Q: Which surface of the target does this binder cover?

A: The target is the arsenic resistance transcriptional regulator ArsR1 from Thermaceae, and the binder lies across a patch of helices and the neighbouring strands and loops. Every structure and outcome here is predicted, and none is measured.

Q: The target sequence is: MNEALAVLRLKALADPARLRLVKILAELPDEHTVCDPRCGDVYGVCFCHLEESLGLSAPTVSHHLKVLREAGLIEVVRVGKWSYYRLNPAGLEGLLSTLGELRSTHRATALRKAR

The starting minibinder, 83 residues long, is: PKLSADEAFDIYEEVLKEEGMEDEVEPGIADYPVNLYYKLEDEEEAEAKIAELYEGASEEEKKLVRFMRKVMKRIFKEERKQQ

Folding the sequences together gives this model.
């Protein structure tokens, strides 16, 4: 993952509402993730459920979703004409891998110096 | 009787294109005006909700709220034509 993409993703997560949004998607509520009974399938969380769960206005939720989606951290899936949001596992794994590499390099350096 | 979900979404798409908003809106926002239409009894109640949303919106957000108002008005207009 290039540095610019990593920075974009870190910026996208640097907001309390967006972290809460990502957490909602990561947990996929136990009571079923389908907010609209018309779709009947579990593909993610609909816009209305996110609005309700976050307690934010529709325009504000729309903005947060756009920021996360453009960073590649979430994706939208259409079922019929309804839209559902879910995590993009590749986006989050890419960021975690980058951070993990930094930690591994540091630990290896520290072990060499302690000898 | 209320329009079907498919008909309401088709109207959303028409207004989206007429207003040139395809690149301005998050794809899932379409669910909001359609759900609002099914939740509310009439156009007056829908306009009251949209006006409340407009009052709370930042200047940047007001463009989206004006777009949603147009969608709601078009949905109710089409509903009346089918009565």
């Amino acid at each position: 993952m290039n540095e610019a993409l990593a920075v974009l993703r870190l910026k996208a997560l640097a907001d309390p509402a967006r972290l809460r949004l990502v957490k909602i998607l990561a947990e996929l509520p136990d009571e079923h993730t389908v907010c609209d009974p018309r779709c009947g399938d579990v593909y993610g969380v609909c816009f209305c459920h996110l609005e309700e769960s976050l307690g934010l206005s529709a325009p504000t939720v729309s903005h947060h979703l756009k920021v996360l989606r453009e960073a590649g951290l979430i994706e939208v899936v259409r079922v019929g004409k309804w839209s559902y949001y879910r995590l993009n596992p590749a986006g989050l794994e890419g960021l975690l891998s980058t951070l993990g590499e930094l930690r591994s390099t540091h630990r290896a350096t520290a072990l060499r110096k302690a000898r | 009787p209320k329009l079907s979900a498919d008909e309401a979404f088709d109207i959303y798409e028409e207004v989206l294109k007429e207003e040139g908003m395809e690149d301005e809106v998050e794809p899932g926002i379409a669910d909001y005006p359609v759900n609002l239409y099914y939740k509310l009894e009439d156009e007056e109640e829908a306009e009251a909700k949209i006006a409340e949303l407009y009052e709370g919106a930042s200047e940047e957000e007001k463009k989206l709220v004006r777009f949603m108002r147009k969608v709601m008005k078009r949905i109710f207009k089409e509903e009346r034509k089918q009565q």

How do they meet?

A: Binder Glu26, in a loop, forms a salt bridge with target Arg69, and helix 2 runs over target Tyr85, Phe47 and Trp82. On the flanks, helix 1 meets target Lys81 and Trp82, and helix 4 meets target Pro59 and Thr60.

Q: What happens when binder Leu64, in helix 4, is mutated to Ile?

A: The mutation is predicted to improve binding, and this mutant becomes the running best. Both side chains rest against target Pro59. Elsewhere, binder Glu26 and Asp31 gain hydrogen bonds to target Ser62 and Cys48, respectively, while some helix 2 packing is lost. The binder may simply settle differently.

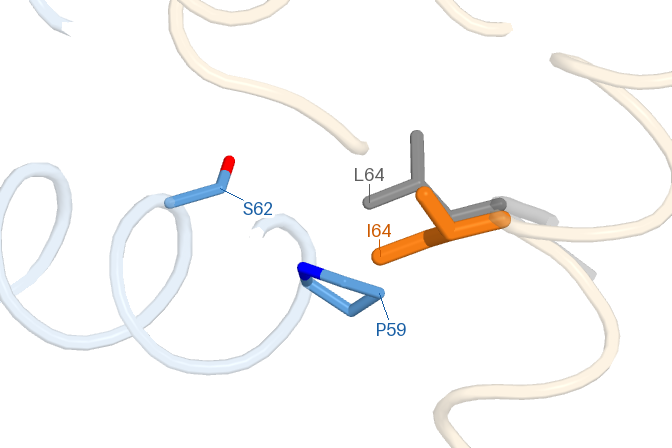
Leu64 to Ile, with the old side chain gray, the new one orange, and target Pro59 and Ser62 blue. The close-ups each come from a single predicted structure, whose polar contacts are dashed; the text goes by what most predictions agree on, which may be fewer bonds.

Q: Building on that, what about Pro27 to Ile, at the start of helix 2?

A: It is predicted to impair binding severely. Proline lightly brushes target Ser83 and Tyr85, whereas isoleucine leans on target Arg69, and binder Glu26 loses its hydrogen bond and packing with Tyr85. Proline's rigid ring may help position its neighbour.

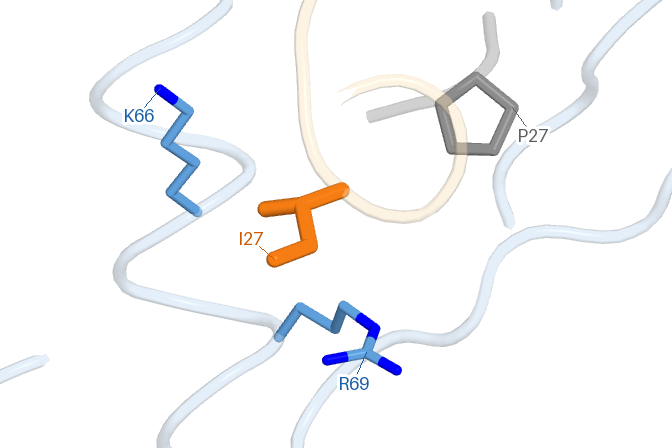
Pro27 to Ile near target Lys66 and Arg69, with the old binder laid onto the new pose.

Q: And Gly28 to Glu, one position along?

A: This too is predicted to impair binding greatly. The glycine backbone hydrogen-bonds to target Tyr85, but the mutant cannot be placed reliably on the target, so its contacts are unknown. A long, charged side chain may be hard to accommodate here.

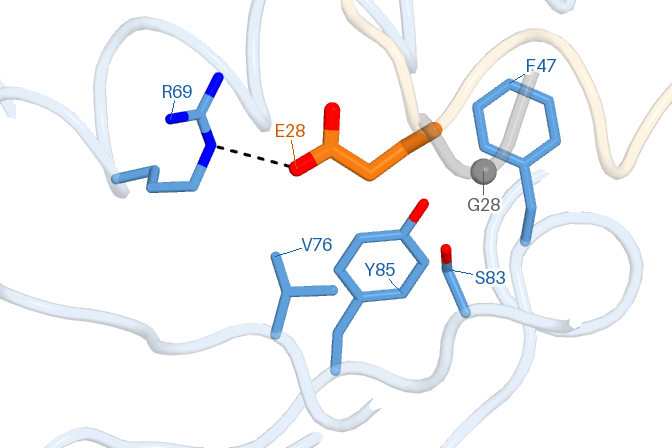
Gly28 to Glu, with target Phe47, Arg69, Val76, Ser83 and Tyr85.

Q: What comes of Ala5 to Pro in helix 1, together with Pro33 to Leu in helix 2?

A: The pair is predicted to improve binding and joins Ile64 in the running best. Neither position has a lasting target contact, before or after. However, binder Pro27 gains contact with target Val76, binder Ile29 reaches target Ser62, and binder Asp31 moves its hydrogen bond from the backbone of target Cys48 to that of Ser83. Removing a proline from within helix 2 might let it sit better, but the two mutations cannot be credited separately.

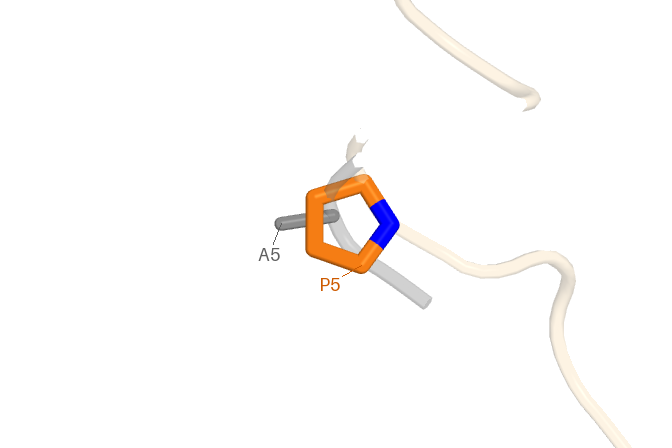
Ala5 to Pro, with no target residue close enough to be drawn.

Q: How do Asp31 to Asn and Asn35 to Met fare together in helix 2?

A: Predicted binding is about the same, so neither is kept. Asn31 preserves the hydrogen bond to the backbone of target Ser83, suggesting that the charge is dispensable. Met35 stays against target Trp82 and also reaches Cys48, with no evident benefit.

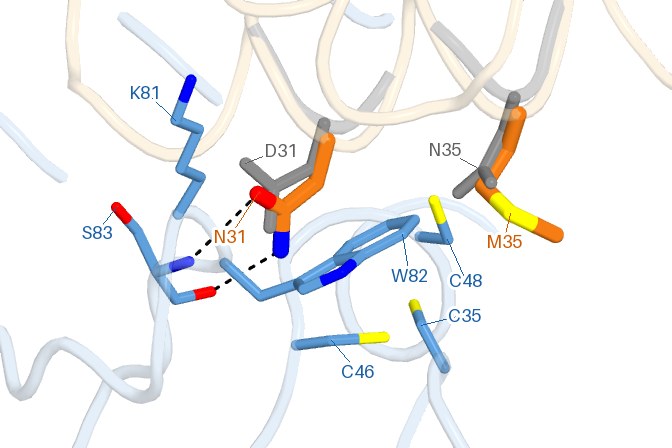
Asp31 to Asn and Asn35 to Met, with target residues including Cys48, Trp82 and Ser83.

Q: What if the loop residue Glu26 changes to Asp?

A: Binding is expected to hold steady, and Glu26 stays. The shorter acid retains the salt bridge to target Arg69 and the hydrogen bonds to target Ser62 and Tyr85, though it no longer lies against Lys66 or Arg69. The polar links seem to matter more than that packing.

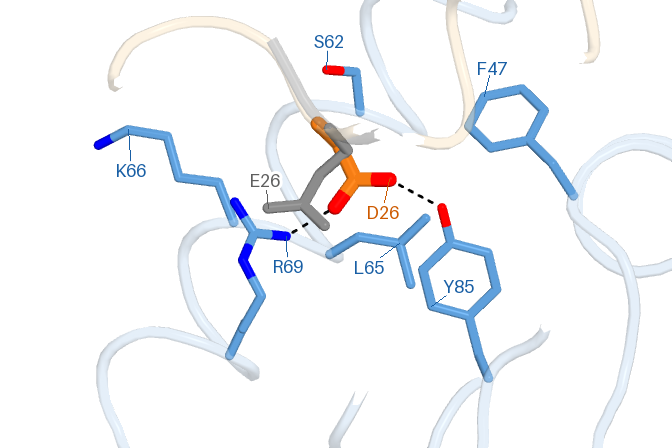
Glu26 to Asp, with target residues including Ser62, Lys66, Arg69 and Tyr85.

Q: And Asn35 to Val on its own?

A: No real change in binding is predicted. Like methionine, valine keeps the contact with target Trp82 and adds one with Cys48. A more hydrophobic side chain here apparently earns nothing, and Asn35 remains.

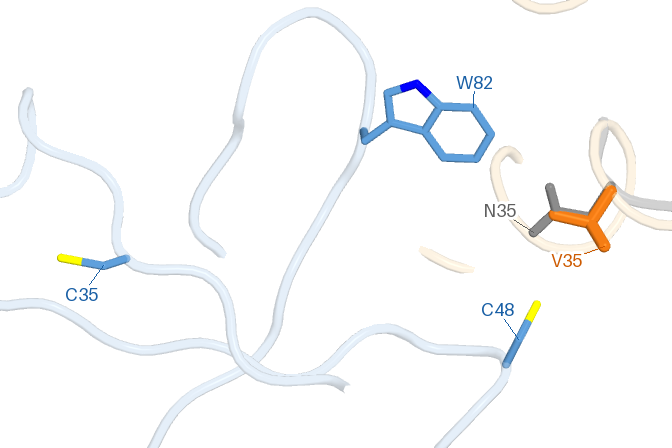
Asn35 to Val, with target Cys35, Cys48 and Trp82.

Q: What about Gly28 to Asp with Tyr32 to Trp, both in helix 2?

A: Together they are predicted to impair binding. Trp32 covers target Phe47, Glu51 and Ala58, just as tyrosine does. Asp28 hydrogen-bonds to target Ser62 and Tyr85, but binder Glu26 loses its hold on target Ser62 and Leu65. That points to crowding from position 28, although the tryptophan may contribute.

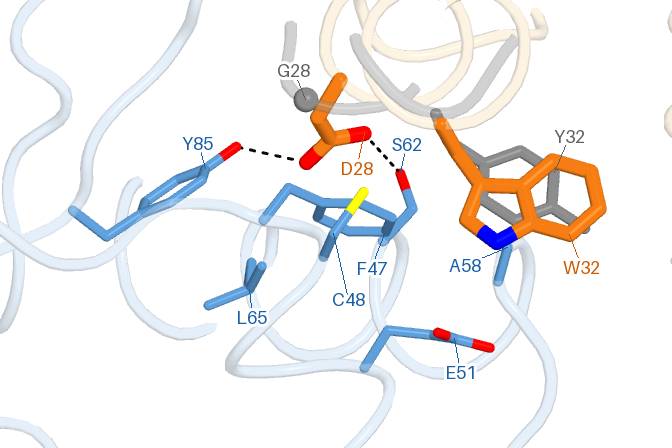
Gly28 to Asp and Tyr32 to Trp, with target residues including Phe47, Glu51, Ala58, Ser62 and Tyr85.

Q: How does Gly28 to Glu behave now that the running best carries Pro5 and Leu33?

A: Again it is predicted to impair binding severely. This time Glu28 lies against target Phe47 and hydrogen-bonds to Ser62 and Tyr85, while binder Glu26 is parted from target Ser62 and Leu65. Both acids at position 28 thus appear to gain their contacts at the expense of Glu26. New hydrogen bonds need not repay what they displace.

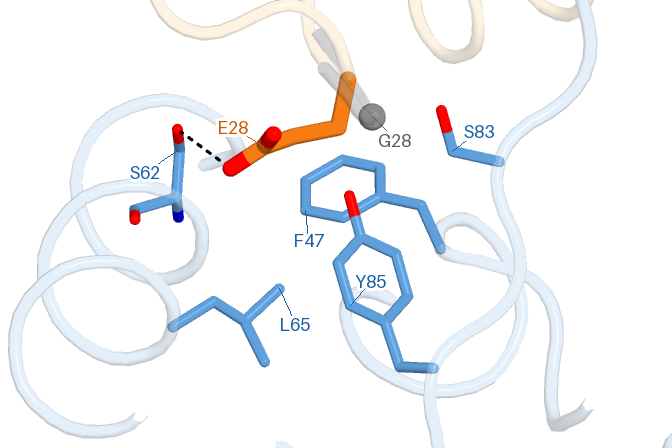
Gly28 to Glu, with target Phe47, Ser62, Leu65, Ser83 and Tyr85.

Q: What follows from Asp6 to His in helix 1, plus Val25 to Ile in the loop?

A: The mutant is level with the running best in predicted binding and is not adopted. Either residue at position 6 only grazes target Lys81, and Ile25 loses valine's faint contact with target Ser62. Binder Glu26 gives up its backbone hydrogen bond to Ser62, so losing that bond alone probably does not explain the results at position 28.

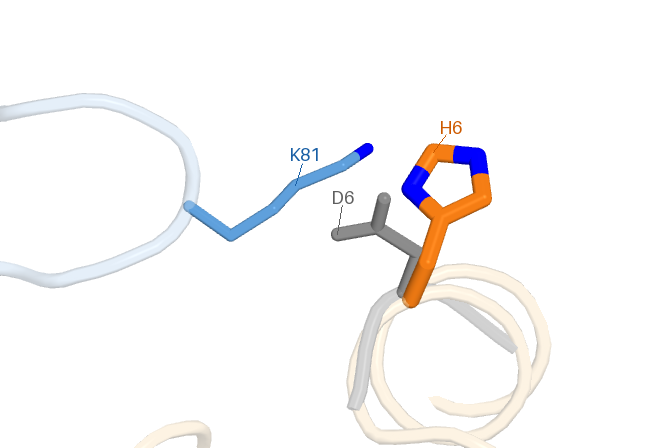
Asp6 to His, with target Lys81.

Q: And Glu24 to Asp in the loop, with Ile64 to Val in helix 4?

A: These leave predicted binding much as it is, and neither is carried forward. Both acids at position 24 just skim target Lys66, and Val64 still sits against target Pro59. Each mutation shortens a side chain while preserving its chemistry and its contact.

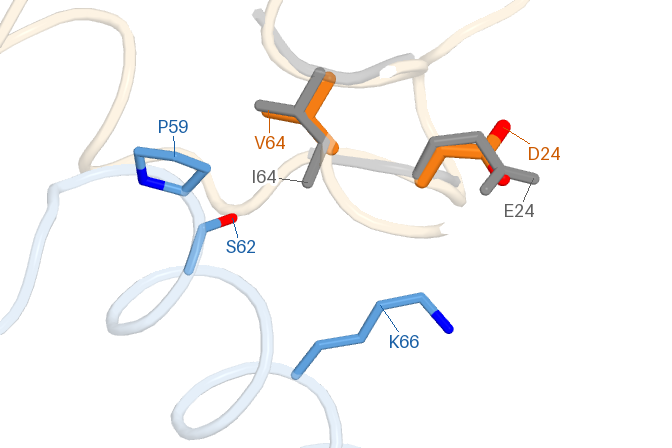
Ile64 to Val and Glu24 to Asp, with target Pro59, Ser62 and Lys66.

Q: What does Lys73 to Leu do, further along helix 4?

A: It makes no appreciable difference to predicted binding. Neither residue is in steady contact with the target, which probably explains why the charge can go.

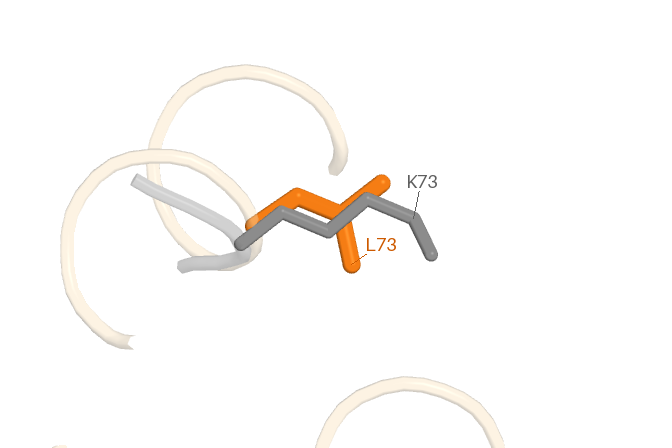
Lys73 to Leu, with no target residue near enough to be drawn.

Q: Suppose Ile64 goes back to Leu, alongside Glu79 to Gln in the same helix?

A: Binding is predicted to be essentially unchanged, and the running best keeps Ile64 and Glu79. Leucine still meets target Pro59, and position 79 stays clear of the target. The contacts do not explain why the earlier gain is not reversed. Isoleucine's advantage may depend on the rest of the sequence.

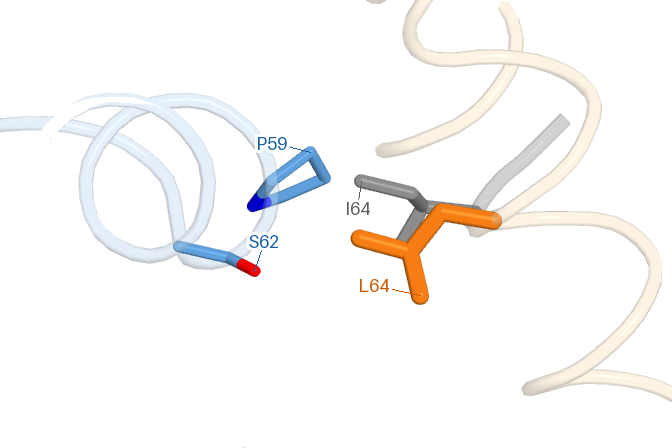
Ile64 to Leu, with target Pro59 and Ser62.

Q: What about Asp31 to Asn by itself?

A: The predicted effect on binding is neutral, so Asp31 stays. The amide lies against target Trp82 and Ser83 and hydrogen-bonds to the Ser83 backbone, as the acid does. This supports the idea that a small polar group is enough.

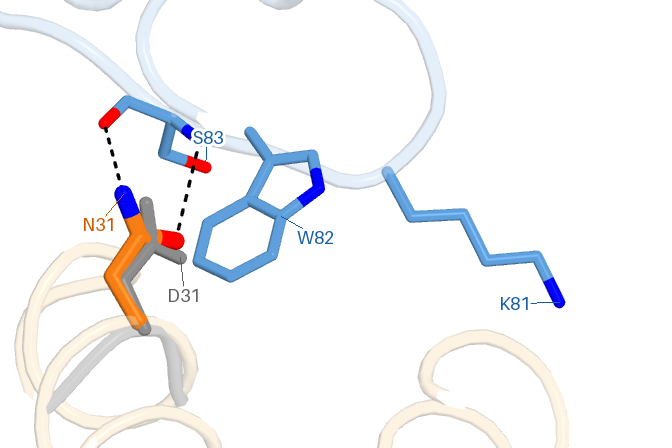
Asp31 to Asn, with target Lys81, Trp82 and Ser83.

Q: How about Asp10 to Lys in helix 1, combined with Glu26 to Tyr in the loop?

A: This combination is predicted to impair binding. Lys10 loses the salt bridge to target Lys81, whose charge it now shares. Tyr26 keeps only a glancing contact with target Ser62, without the salt bridge to Arg69 or the hydrogen bond to Tyr85. Both mutations remove an acid from a basic partner, so either could be responsible.

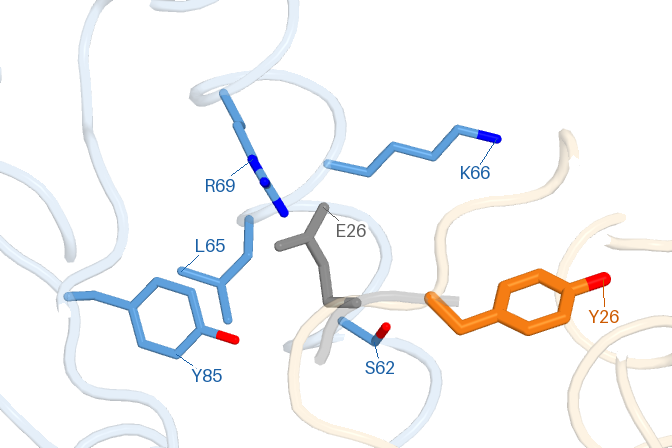
Glu26 to Tyr, with target Ser62, Leu65, Lys66, Arg69 and Tyr85.

Q: And Asp6 to Ile, in helix 1?

A: Predicted binding hardly moves. Aspartate is only marginally in touch with target Lys81, and isoleucine makes no lasting contact. With histidine also tolerated, this position seems to contribute little.

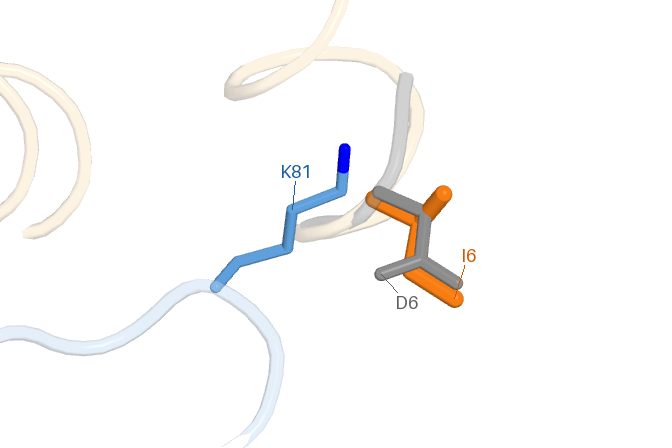
Asp6 to Ile, with target Lys81.

Q: What happens with Leu16 to Ala, later in that helix?

A: The mutant is expected to bind about as well as the running best, which stands. Position 16 does not engage the target in either form. A salt bridge appears between binder Glu13 and target Lys81, but brings no clear advantage.

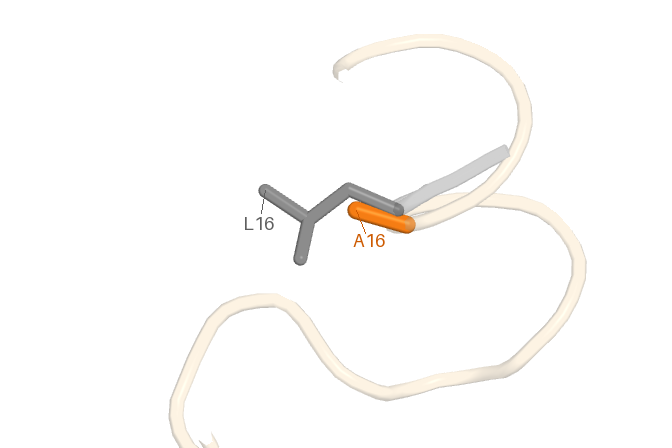
Leu16 to Ala, with no target residue within drawing range.

Q: What of Phe9 to Glu in helix 1, with Asn35 to Phe in helix 2?

A: The two are predicted to impair binding. Glu9 stays against target Lys81 and gains a salt bridge to Arg78, but loses phenylalanine's contact with target Trp82. Phe35 also leaves Trp82. Uncovering that large aromatic ring plausibly costs more than the salt bridge returns, though each mutation's share is unknown.

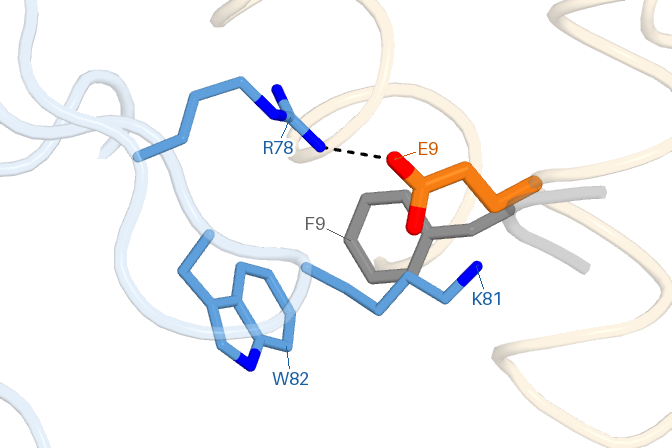
Phe9 to Glu, with target Arg78, Lys81 and Trp82.

Q: And Leu53 to Val, in helix 3?

A: Binding is predicted to stay about the same, so Leu53 is retained. Leucine sits at the fringe of target Ser57 and Pro59, while valine makes fuller contact with Pro59. That may add little because helix 4 already covers this proline.

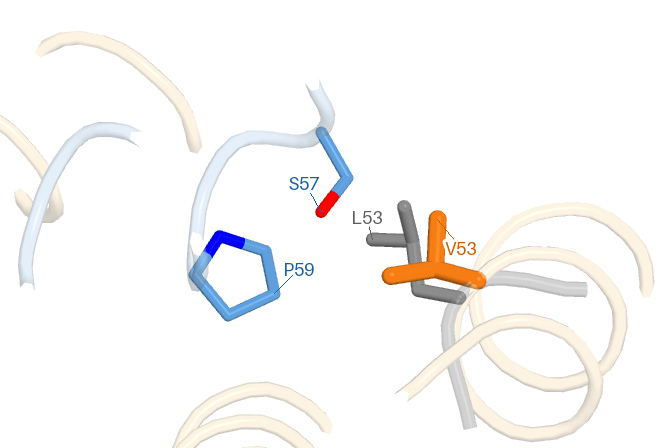
Leu53 to Val, with target Ser57 and Pro59.

Q: Which design is the best overall?

A: It carries Ala5 to Pro, Pro33 to Leu and Leu64 to Ile, which together are predicted to improve binding greatly over the start, and its interface is modelled with confidence.

Its sequence is: PKLSPDEAFDIYEEVLKEEGMEDEVEPGIADYLVNLYYKLEDEEEAEAKIAELYEGASEEEKKIVRFMRKVMKRIFKEERKQQ

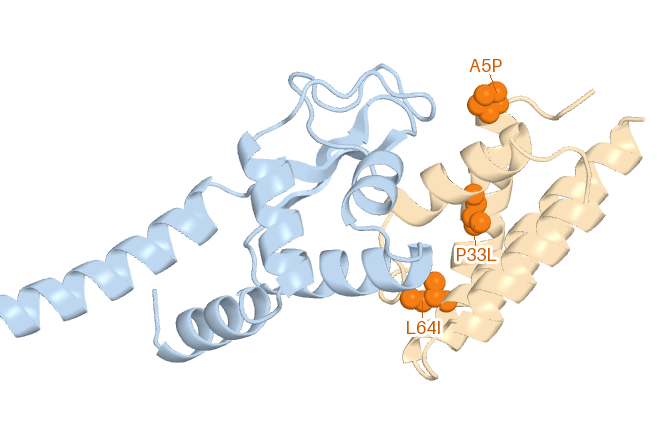
The whole final complex, with the target pale blue, the binder pale orange, and side chains that differ from the start as orange spheres.

Q: What does this target want from a binder?

A: At the centre, the predictions favor an acid at binder position 26, either Glu or Asp, to pair with target Arg69 and hydrogen-bond to Tyr85, followed by Pro27 and Gly28. Along helix 2, hydrophobic Ile29 and aromatic Tyr32 cover target Phe47 and Ala58, though neither is varied alone. Asp or Asn at binder position 31 serves the backbone of target Ser83.

On one flank, the favored design sets binder Phe9 against target Trp82 and binder Asp10 against target Lys81, with Asn, Val or Met tolerated at position 35. On the other, an aliphatic residue at binder position 64 joins Val65 on target Pro59, while binder Glu61 hydrogen-bonds to target Thr60. Away from the interface, binder Pro5 and Leu33 are favored as a pair.

The predictions argue against Ile at position 27, acids at position 28, and combinations that remove the salt bridges to target Arg69 and Lys81 or uncover Trp82. They favor preserving the central fit over adding contacts at the edges.